Engineer: The target is a LysR family transcriptional regulator from Pseudomonas aeruginosa.

Target sequence: MKTLGFSDDFDLYISVALTGSFSETGRVFEMPASSVMRRINNLEEKLETRLINRSTKKLVLTETGALFLKHARKISENINQARNEIKEHTSSAVGINLANK

Starting nanobody, numbered sequentially: EVQLVESGGGLVEAGGSLRLSCVASGLTEDTIAMAWFRQVPGQEREFVSHILLSVDKTYYADSVKGRFTISRDNAKNAMYLQMNELKPDDTAVYYCAAAEEGATDLTEPEMFAFWGQGTQVTVSS

Predicted complex (target, then binder):
Amino acid sequence: MKTLGFSDDFDLYISVALTGSFSETGRVFEMPASSVMRRINNLEEKLETRLINRSTKKLVLTETGALFLKHARKISENINQARNEIKEHTSSAVGINLANK
Amino acid sequence: EVQLVESGGGLVEAGGSLRLSCVASGLTEDTIAMAWFRQVPGQEREFVSHILLSVDKTYYADSVKGRFTISRDNAKNAMYLQMNELKPDDTAVYYCAAAEEGATDLTEPEMFAFWGQGTQVTVSS
Repeated sequence: MKTLGFSDDFDLYISVALTGSFSETGRVFEMPASSVMRRINNLEEKLETRLINRSTKKLVLTETGALFLKHARKISENINQARNEIKEHTSSAVGINLANK
Repeated sequence: EVQLVESGGGLVEAGGSLRLSCVASGLTEDTIAMAWFRQVPGQEREFVSHILLSVDKTYYADSVKGRFTISRDNAKNAMYLQMNELKPDDTAVYYCAAAEEGATDLTEPEMFAFWGQGTQVTVSS
């Protein structure tokens, strides 16, 4: 695994890790919990490691899962900040007021 | 400790708009979501909208979807609720709330550890 591009799967993983729930993440992202699980499985394949320990009743991150969460949060926050700054600029330019929305 | 202060409530005619603000202090990385709830006297608090902070992901109750927009300003530690096309049924006290890591249902008031004092919104017909 030499290149890992950003994907929406980071945000799904962050949500699962922070809420502790595939079902809640599915609700928030408007997709079935099974789809959330499948996309997390695909992310784990790309990273060649397990991020979530599925052998327990409660969702528990693996050691690498906790490490990845720390980095994924920073990456997602920076991307979202960049998107918001661009959106505010575009909204001002076309007269649609989305500032602070 | 997280402290939340709402403002922006008031009286508005049906079809009008209001923007609520919630200024937060003491937010930490353990704070995963902020939300708006509303309450009519004699009824339980009703979920309106929330935002999952790390991923900036918003969600709305069906009754307000398309009319209300939740947003935030990280620099000011503020959350907003833009309420358009207001109806008399939107009349309530609106509360800002915050949830910490491990909240498994962000539509349930009991999952939110911190609450503001509320701001009254009254929509006249």

Analyst: All structures and binding effects here come from computation, not measurement.

Engineer: The binder's S54, in CDR2, hydrogen-bonds to target R73. Is S54->G predicted to be neutral for binding?

Analyst: No, detrimental. The pose shifts, and glycine's backbone bonds to target N80. Losing the hydroxyl probably removes an anchor to R73. The starting design remains the incumbent.

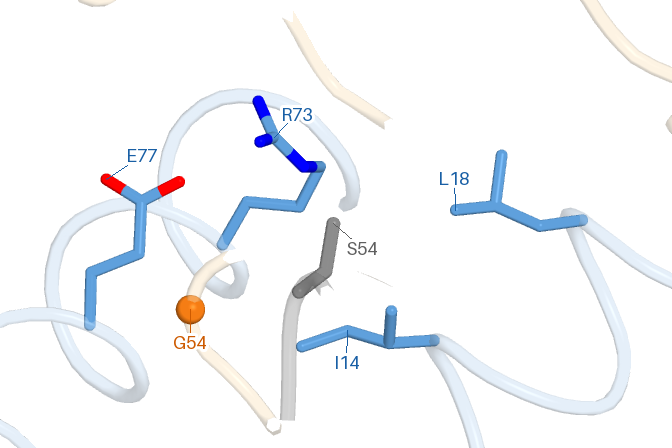
S54->G near target I14, L18, R73 and E77, with the old side chain gray, the new one orange and target residues blue. These views use one predicted model apiece and draw its polar contacts as dashes; the description keeps to bonds found in a majority of the models.

Engineer: Binder V55, in CDR2, rests against target D11 and I14, and its backbone bonds to N80. True or false: V55->Y would cost binding.

Analyst: True, the predicted loss is large, and no reliable pose emerges. Tyrosine may be too bulky for that spot.

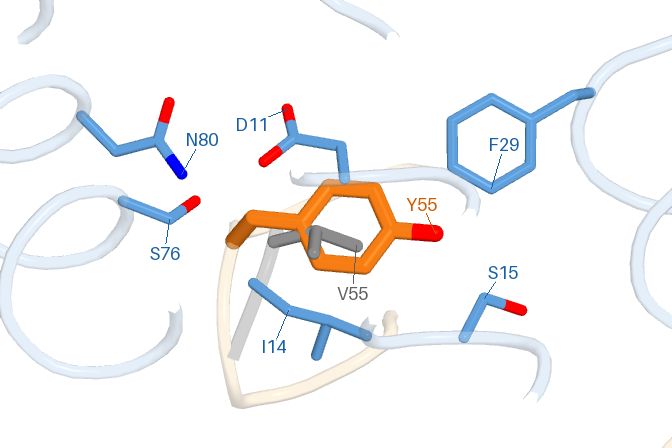
V55->Y laid onto the earlier pose, with target D11, I14, S15, F29, S76 and N80.

Engineer: In the binder's CDR3, E101 lies against target L18, while E108 has no lasting contact. How do E101->M and E108->R together change binding?

Analyst: They boost predicted binding, making this the incumbent. M101 still meets L18, and R108 stays unengaged. Methionine plausibly suits a leucine neighbor better than a charged glutamate does, but neither edit can be credited separately.

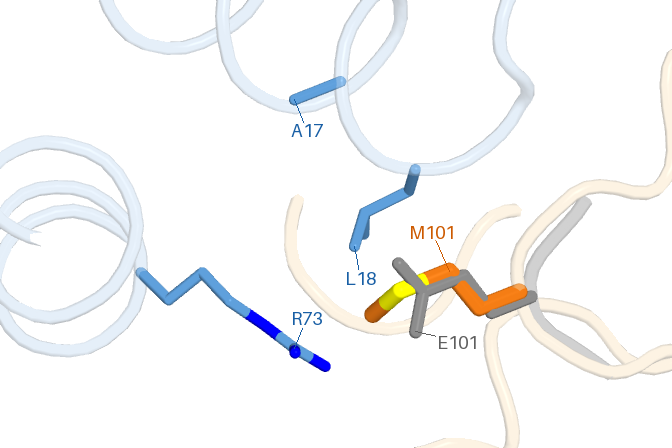
E101->M with target A17, L18 and R73.

Engineer: Binder S54 now bonds to target R73 and, through its backbone, S76. Binder Y59, also in CDR2, leans on target R27. How should S54->R with Y59->I rank against the incumbent?

Analyst: Far below it in predicted binding, with no dependable pose. Arginine could crowd or repel R73, and isoleucine lacks the ring that meets R27. Either might be responsible.

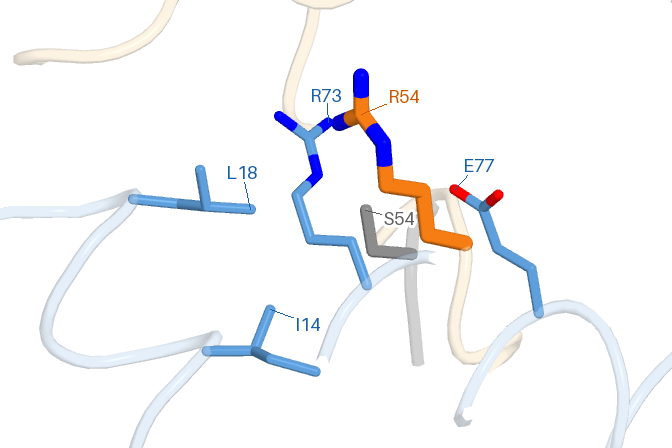
S54->R laid onto the earlier pose, with target I14, L18, R73 and E77.

Engineer: Binder I32, in CDR1, nestles against target L18 and T19. Is I32->Y a neutral change?

Analyst: No, it's predicted to be very detrimental, and the binder's placement becomes uncertain. That patch probably favors a compact hydrophobic side chain.

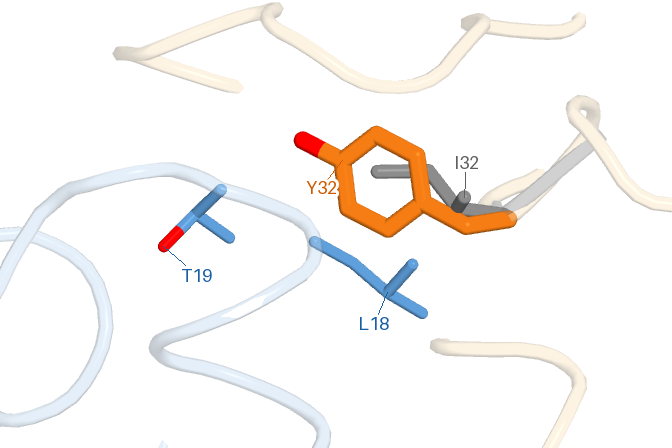
I32->Y with target L18 and T19.

Engineer: Binder T107, in CDR3, sits against target R27. True or false: T107->D would weaken binding.

Analyst: True, modelled binding falls sharply. The aspartate lands near target E24, and binder T104 and L106 lose their packing against target S21 and E24. Repulsion between the acids likely unsettles the loop.

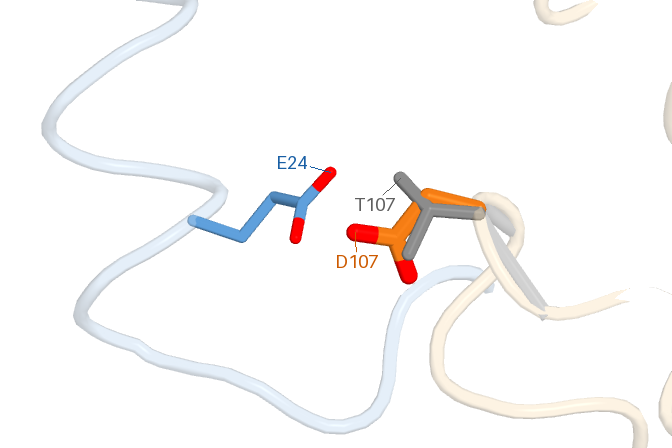
T107->D near target E24, with the old binder laid onto the new pose.

Engineer: Binder L53, in CDR2, has no consistent target contact. What does L53->F do to binding?

Analyst: It improves predicted binding and joins the incumbent. F53 only grazes target L18, but neighboring binder S54 gains packing against target R73 and E77 and a hydrogen bond to E77. The ring may help indirectly by positioning CDR2.

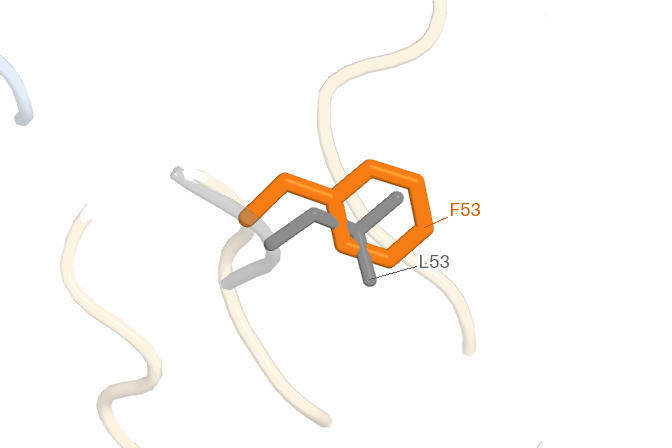
L53->F, with no target residue close enough to be drawn.

Engineer: Binder H50, in CDR2, hydrogen-bonds to target R27. Where should H50->Y rank?

Analyst: Above the incumbent in predicted binding, so it carries forward. Y50 bonds to target E24 and lies against V28, while binder D105 gains a salt bridge to target R27. The longer side chain probably brings a hydrogen-bond donor within reach of the acid, leaving R27 available to D105.

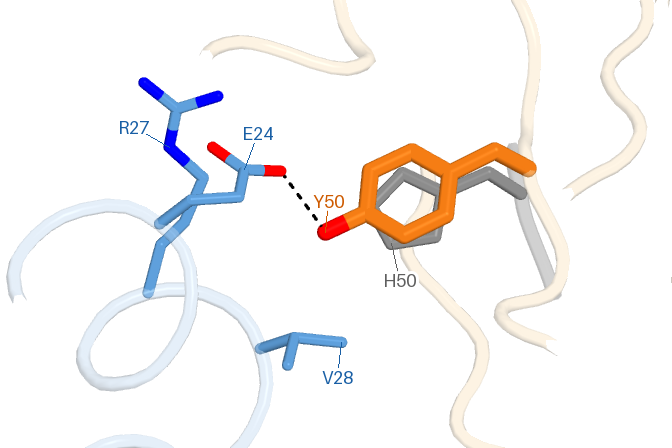
H50->Y with target E24, R27 and V28.

Engineer: Binder F53 just brushes target L18. Is reverting it, F53->L, neutral?

Analyst: No, it's computed to be highly detrimental. Leucine makes no persistent contact, and binder T104 loses its hold on target S21. Direct contacts hardly explain so large a drop, which again suggests a structural role for the ring.

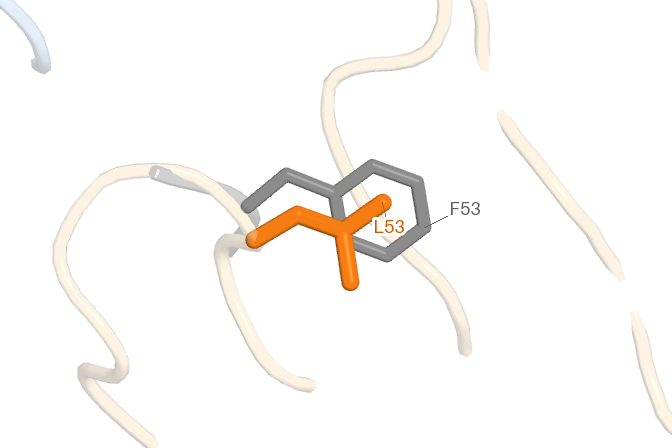
F53->L, with no target residue near enough to be drawn.

Engineer: Binder S54 now hydrogen-bonds to target R73 and E77, with backbone bonds to S76 and N80. True or false: S54->Y would give up some binding.

Analyst: True, binding is predicted to decline. Tyrosine keeps the backbone bonds and presses against target L18, R73 and E77, but the side-chain hydrogen bonds vanish. Together with the glycine result, this suggests that a hydroxyl close to the backbone matters here.

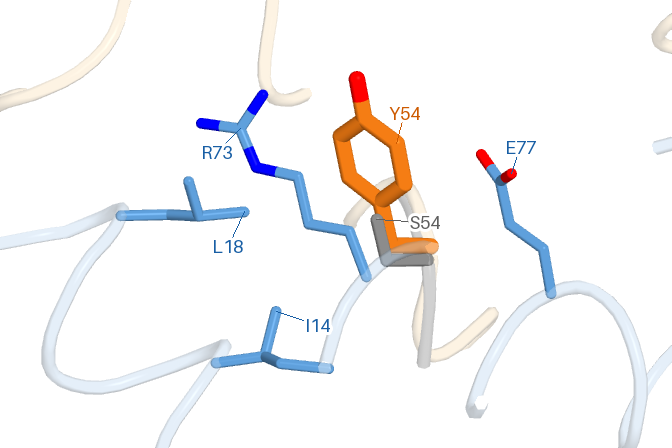
S54->Y with target I14, L18, R73 and E77.

Engineer: Binder Y50 bonds to target E24 and contacts V28. How does Y50->F change binding?

Analyst: It severely erodes predicted binding. The pose moves, F50 only skims target L18 and T19, and binder S54 loses its bond to target R73. Since only the hydroxyl is removed, its bond to E24 likely helps hold the binder in place.

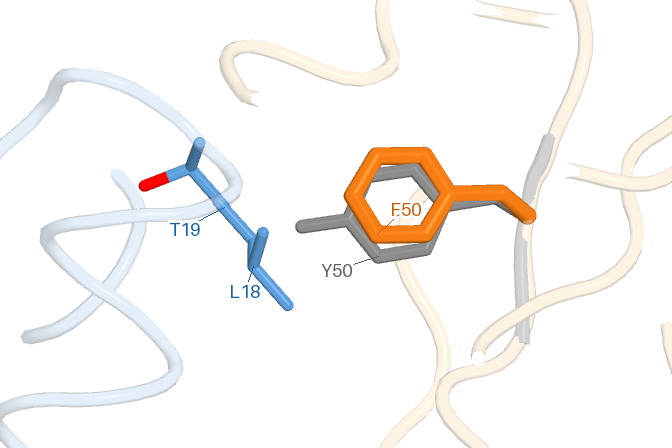
Y50->F near target L18 and T19, with the old binder laid onto the new pose.

Engineer: In CDR3, binder T104 touches target S21, and binder D105 forms a salt bridge with target R27 while sitting near E24. How should T104->S with D105->F rank?

Analyst: Far below the incumbent, by prediction. Both new residues merely graze target T19, and binder L106 loses its backbone bond to target E24. The missing salt bridge is a plausible cause, though this variant can't separate the edits.

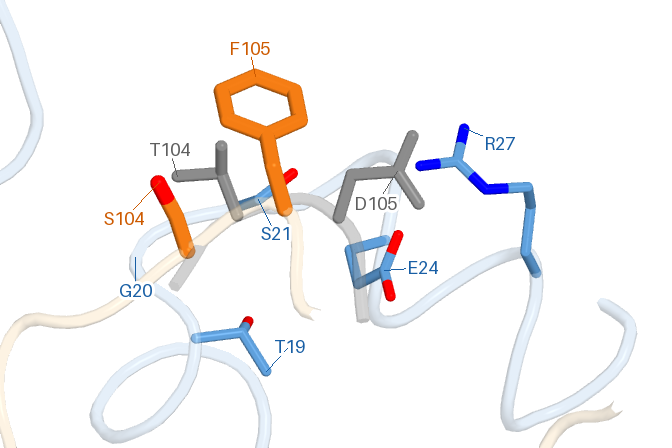
T104->S and D105->F with target T19, G20, S21, E24 and R27.

Engineer: Is D105->F alone, replacing that partner of target R27, a neutral change?

Analyst: No, the predicted damage is again large. F105 makes only glancing contact with target T19 and E24. This edit suffices for a heavy loss, so the salt bridge probably outweighs any repulsion from E24. The effect of T104->S alone remains unknown.

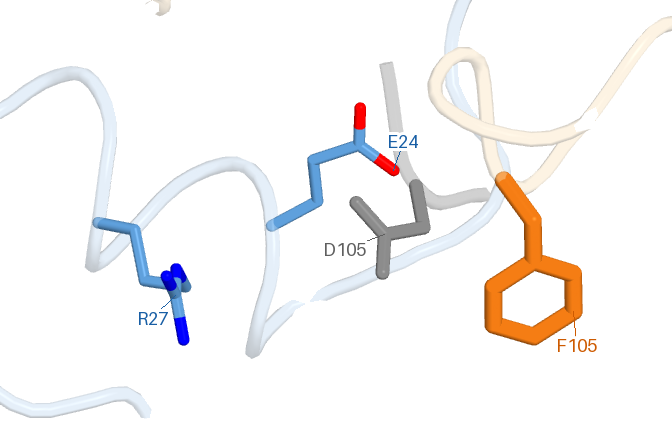
D105->F with target E24 and R27.

Engineer: Binder Y59 rests on target R27. True or false: Y59->W would cost binding.

Analyst: False, predicted binding stays about the same, and the incumbent keeps Y59. Tryptophan appears to substitute adequately against R27, but also reaching target V28 and E30 brings no clear gain.

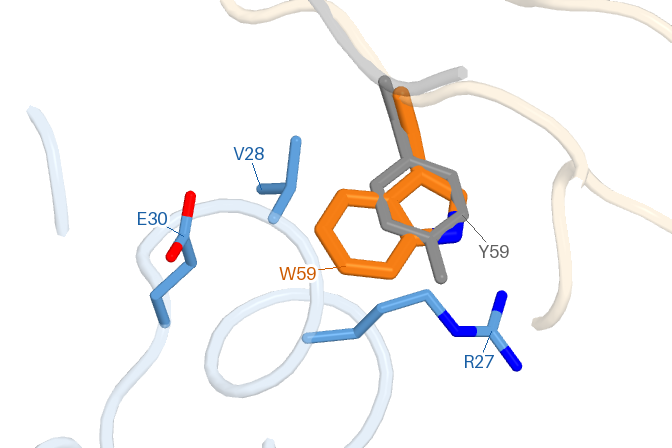
Y59->W with target R27, V28 and E30.

Engineer: Binder E29, in CDR1, bonds to target R73 through its backbone. What does E29->D do?

Analyst: It leaves modelled binding roughly as is, so the incumbent stands. The bond persists, as makes sense when only the side chain is shortened and the charge is kept.

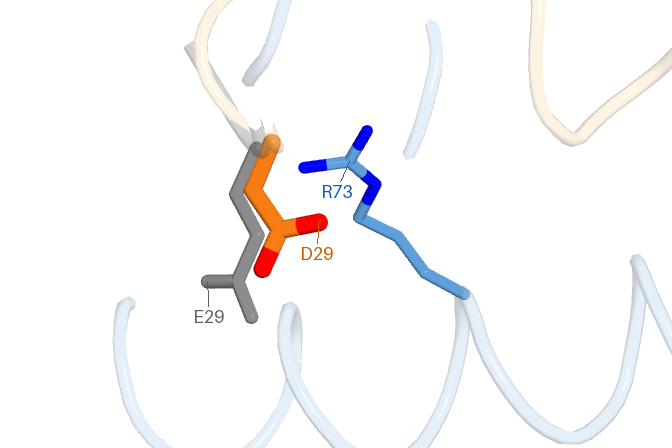
E29->D with target R73.

Engineer: Back at binder Y59, against target R27, how should Y59->F rank?

Analyst: Far below the incumbent in computed binding. The ring still meets R27, but binder I32, G102 and T104 lose contacts with target T19, L18 and S21, respectively. Tyrosine and tryptophan both carry a polar group that phenylalanine lacks, which may matter, though the contacts at position 59 don't explain the drop.

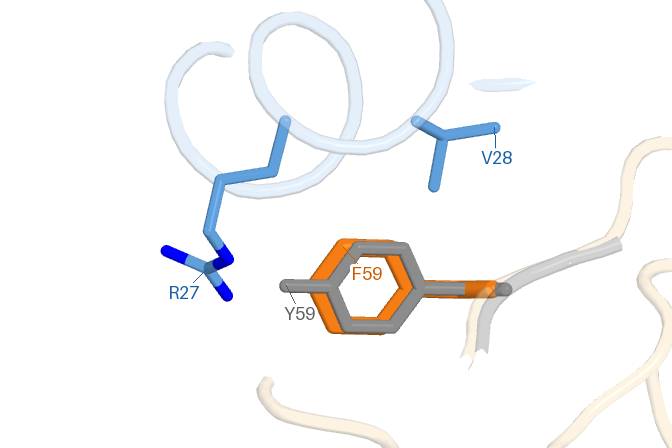
Y59->F with target R27 and V28.

Engineer: Binder I32 still sits against target L18 and T19. Is I32->E neutral?

Analyst: No, it's predicted to be strongly detrimental, leaving no trustworthy pose. Burying a charge against leucine is probably costly.

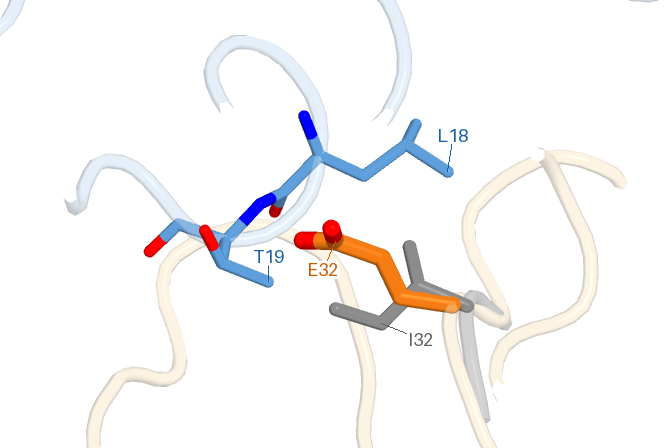
I32->E laid onto the earlier pose, with target L18 and T19.

Engineer: True or false: with F53 and Y50 now in the binder, I32->Y at that same target patch would cost binding.

Analyst: True, the predicted loss is large here too. This time tyrosine does settle against target L18 and T19, but binder L52 loses target S15, G102 its bond to L18, and T104 its contact with S21. The larger ring likely pushes neighboring loops away.

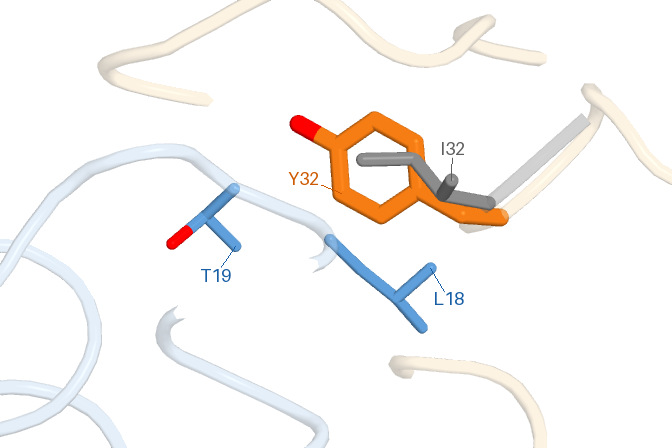
I32->Y with target L18 and T19.

Engineer: Which design comes out best overall?

Analyst: The one carrying H50->Y, L53->F, E101->M and E108->R. Its predicted binding is far better than the starting design's, and its interface is modelled with confidence.

Final sequence: EVQLVESGGGLVEAGGSLRLSCVASGLTEDTIAMAWFRQVPGQEREFVSYILFSVDKTYYADSVKGRFTISRDNAKNAMYLQMNELKPDDTAVYYCAAAEMGATDLTRPEMFAFWGQGTQVTVSS

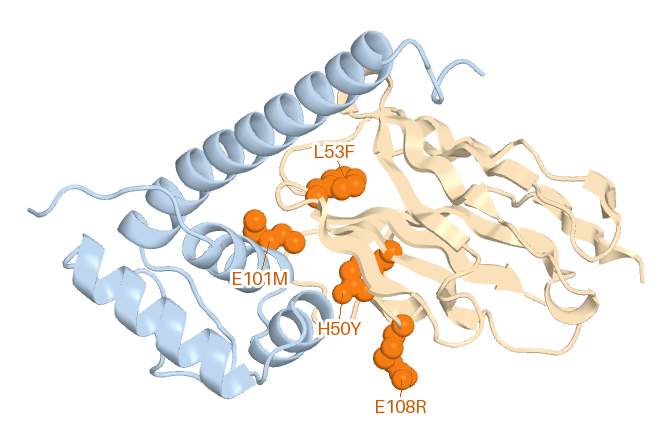
The whole final complex, with the target pale blue, the binder pale orange and side chains that differ from the start as orange spheres.

Engineer: What does this target want from a binder?

Analyst: The predictions favor compact hydrophobic side chains at binder positions 32 and 55: isoleucine against target L18 and T19, and valine against D11 and I14. Binder M101 also covers target L18, though its benefit is seen only together with R108. Phenylalanine is preferred at binder position 53, probably as loop support.

They also favor precisely placed polar groups: binder Y50's hydroxyl for target E24, binder S54's for target R73 and E77, and binder D105's charge for target R27. Binder T107 hydrogen-bonds to that arginine too, while tyrosine or tryptophan at position 59 can lie against it. Binder position 29 works through its backbone and accepts either acid.

They disfavor tyrosine at binder positions 32, 54 and 55, glycine at 54, glutamate at 32, phenylalanine at 50, 59 or 105, and aspartate at 107, where it approaches target E24.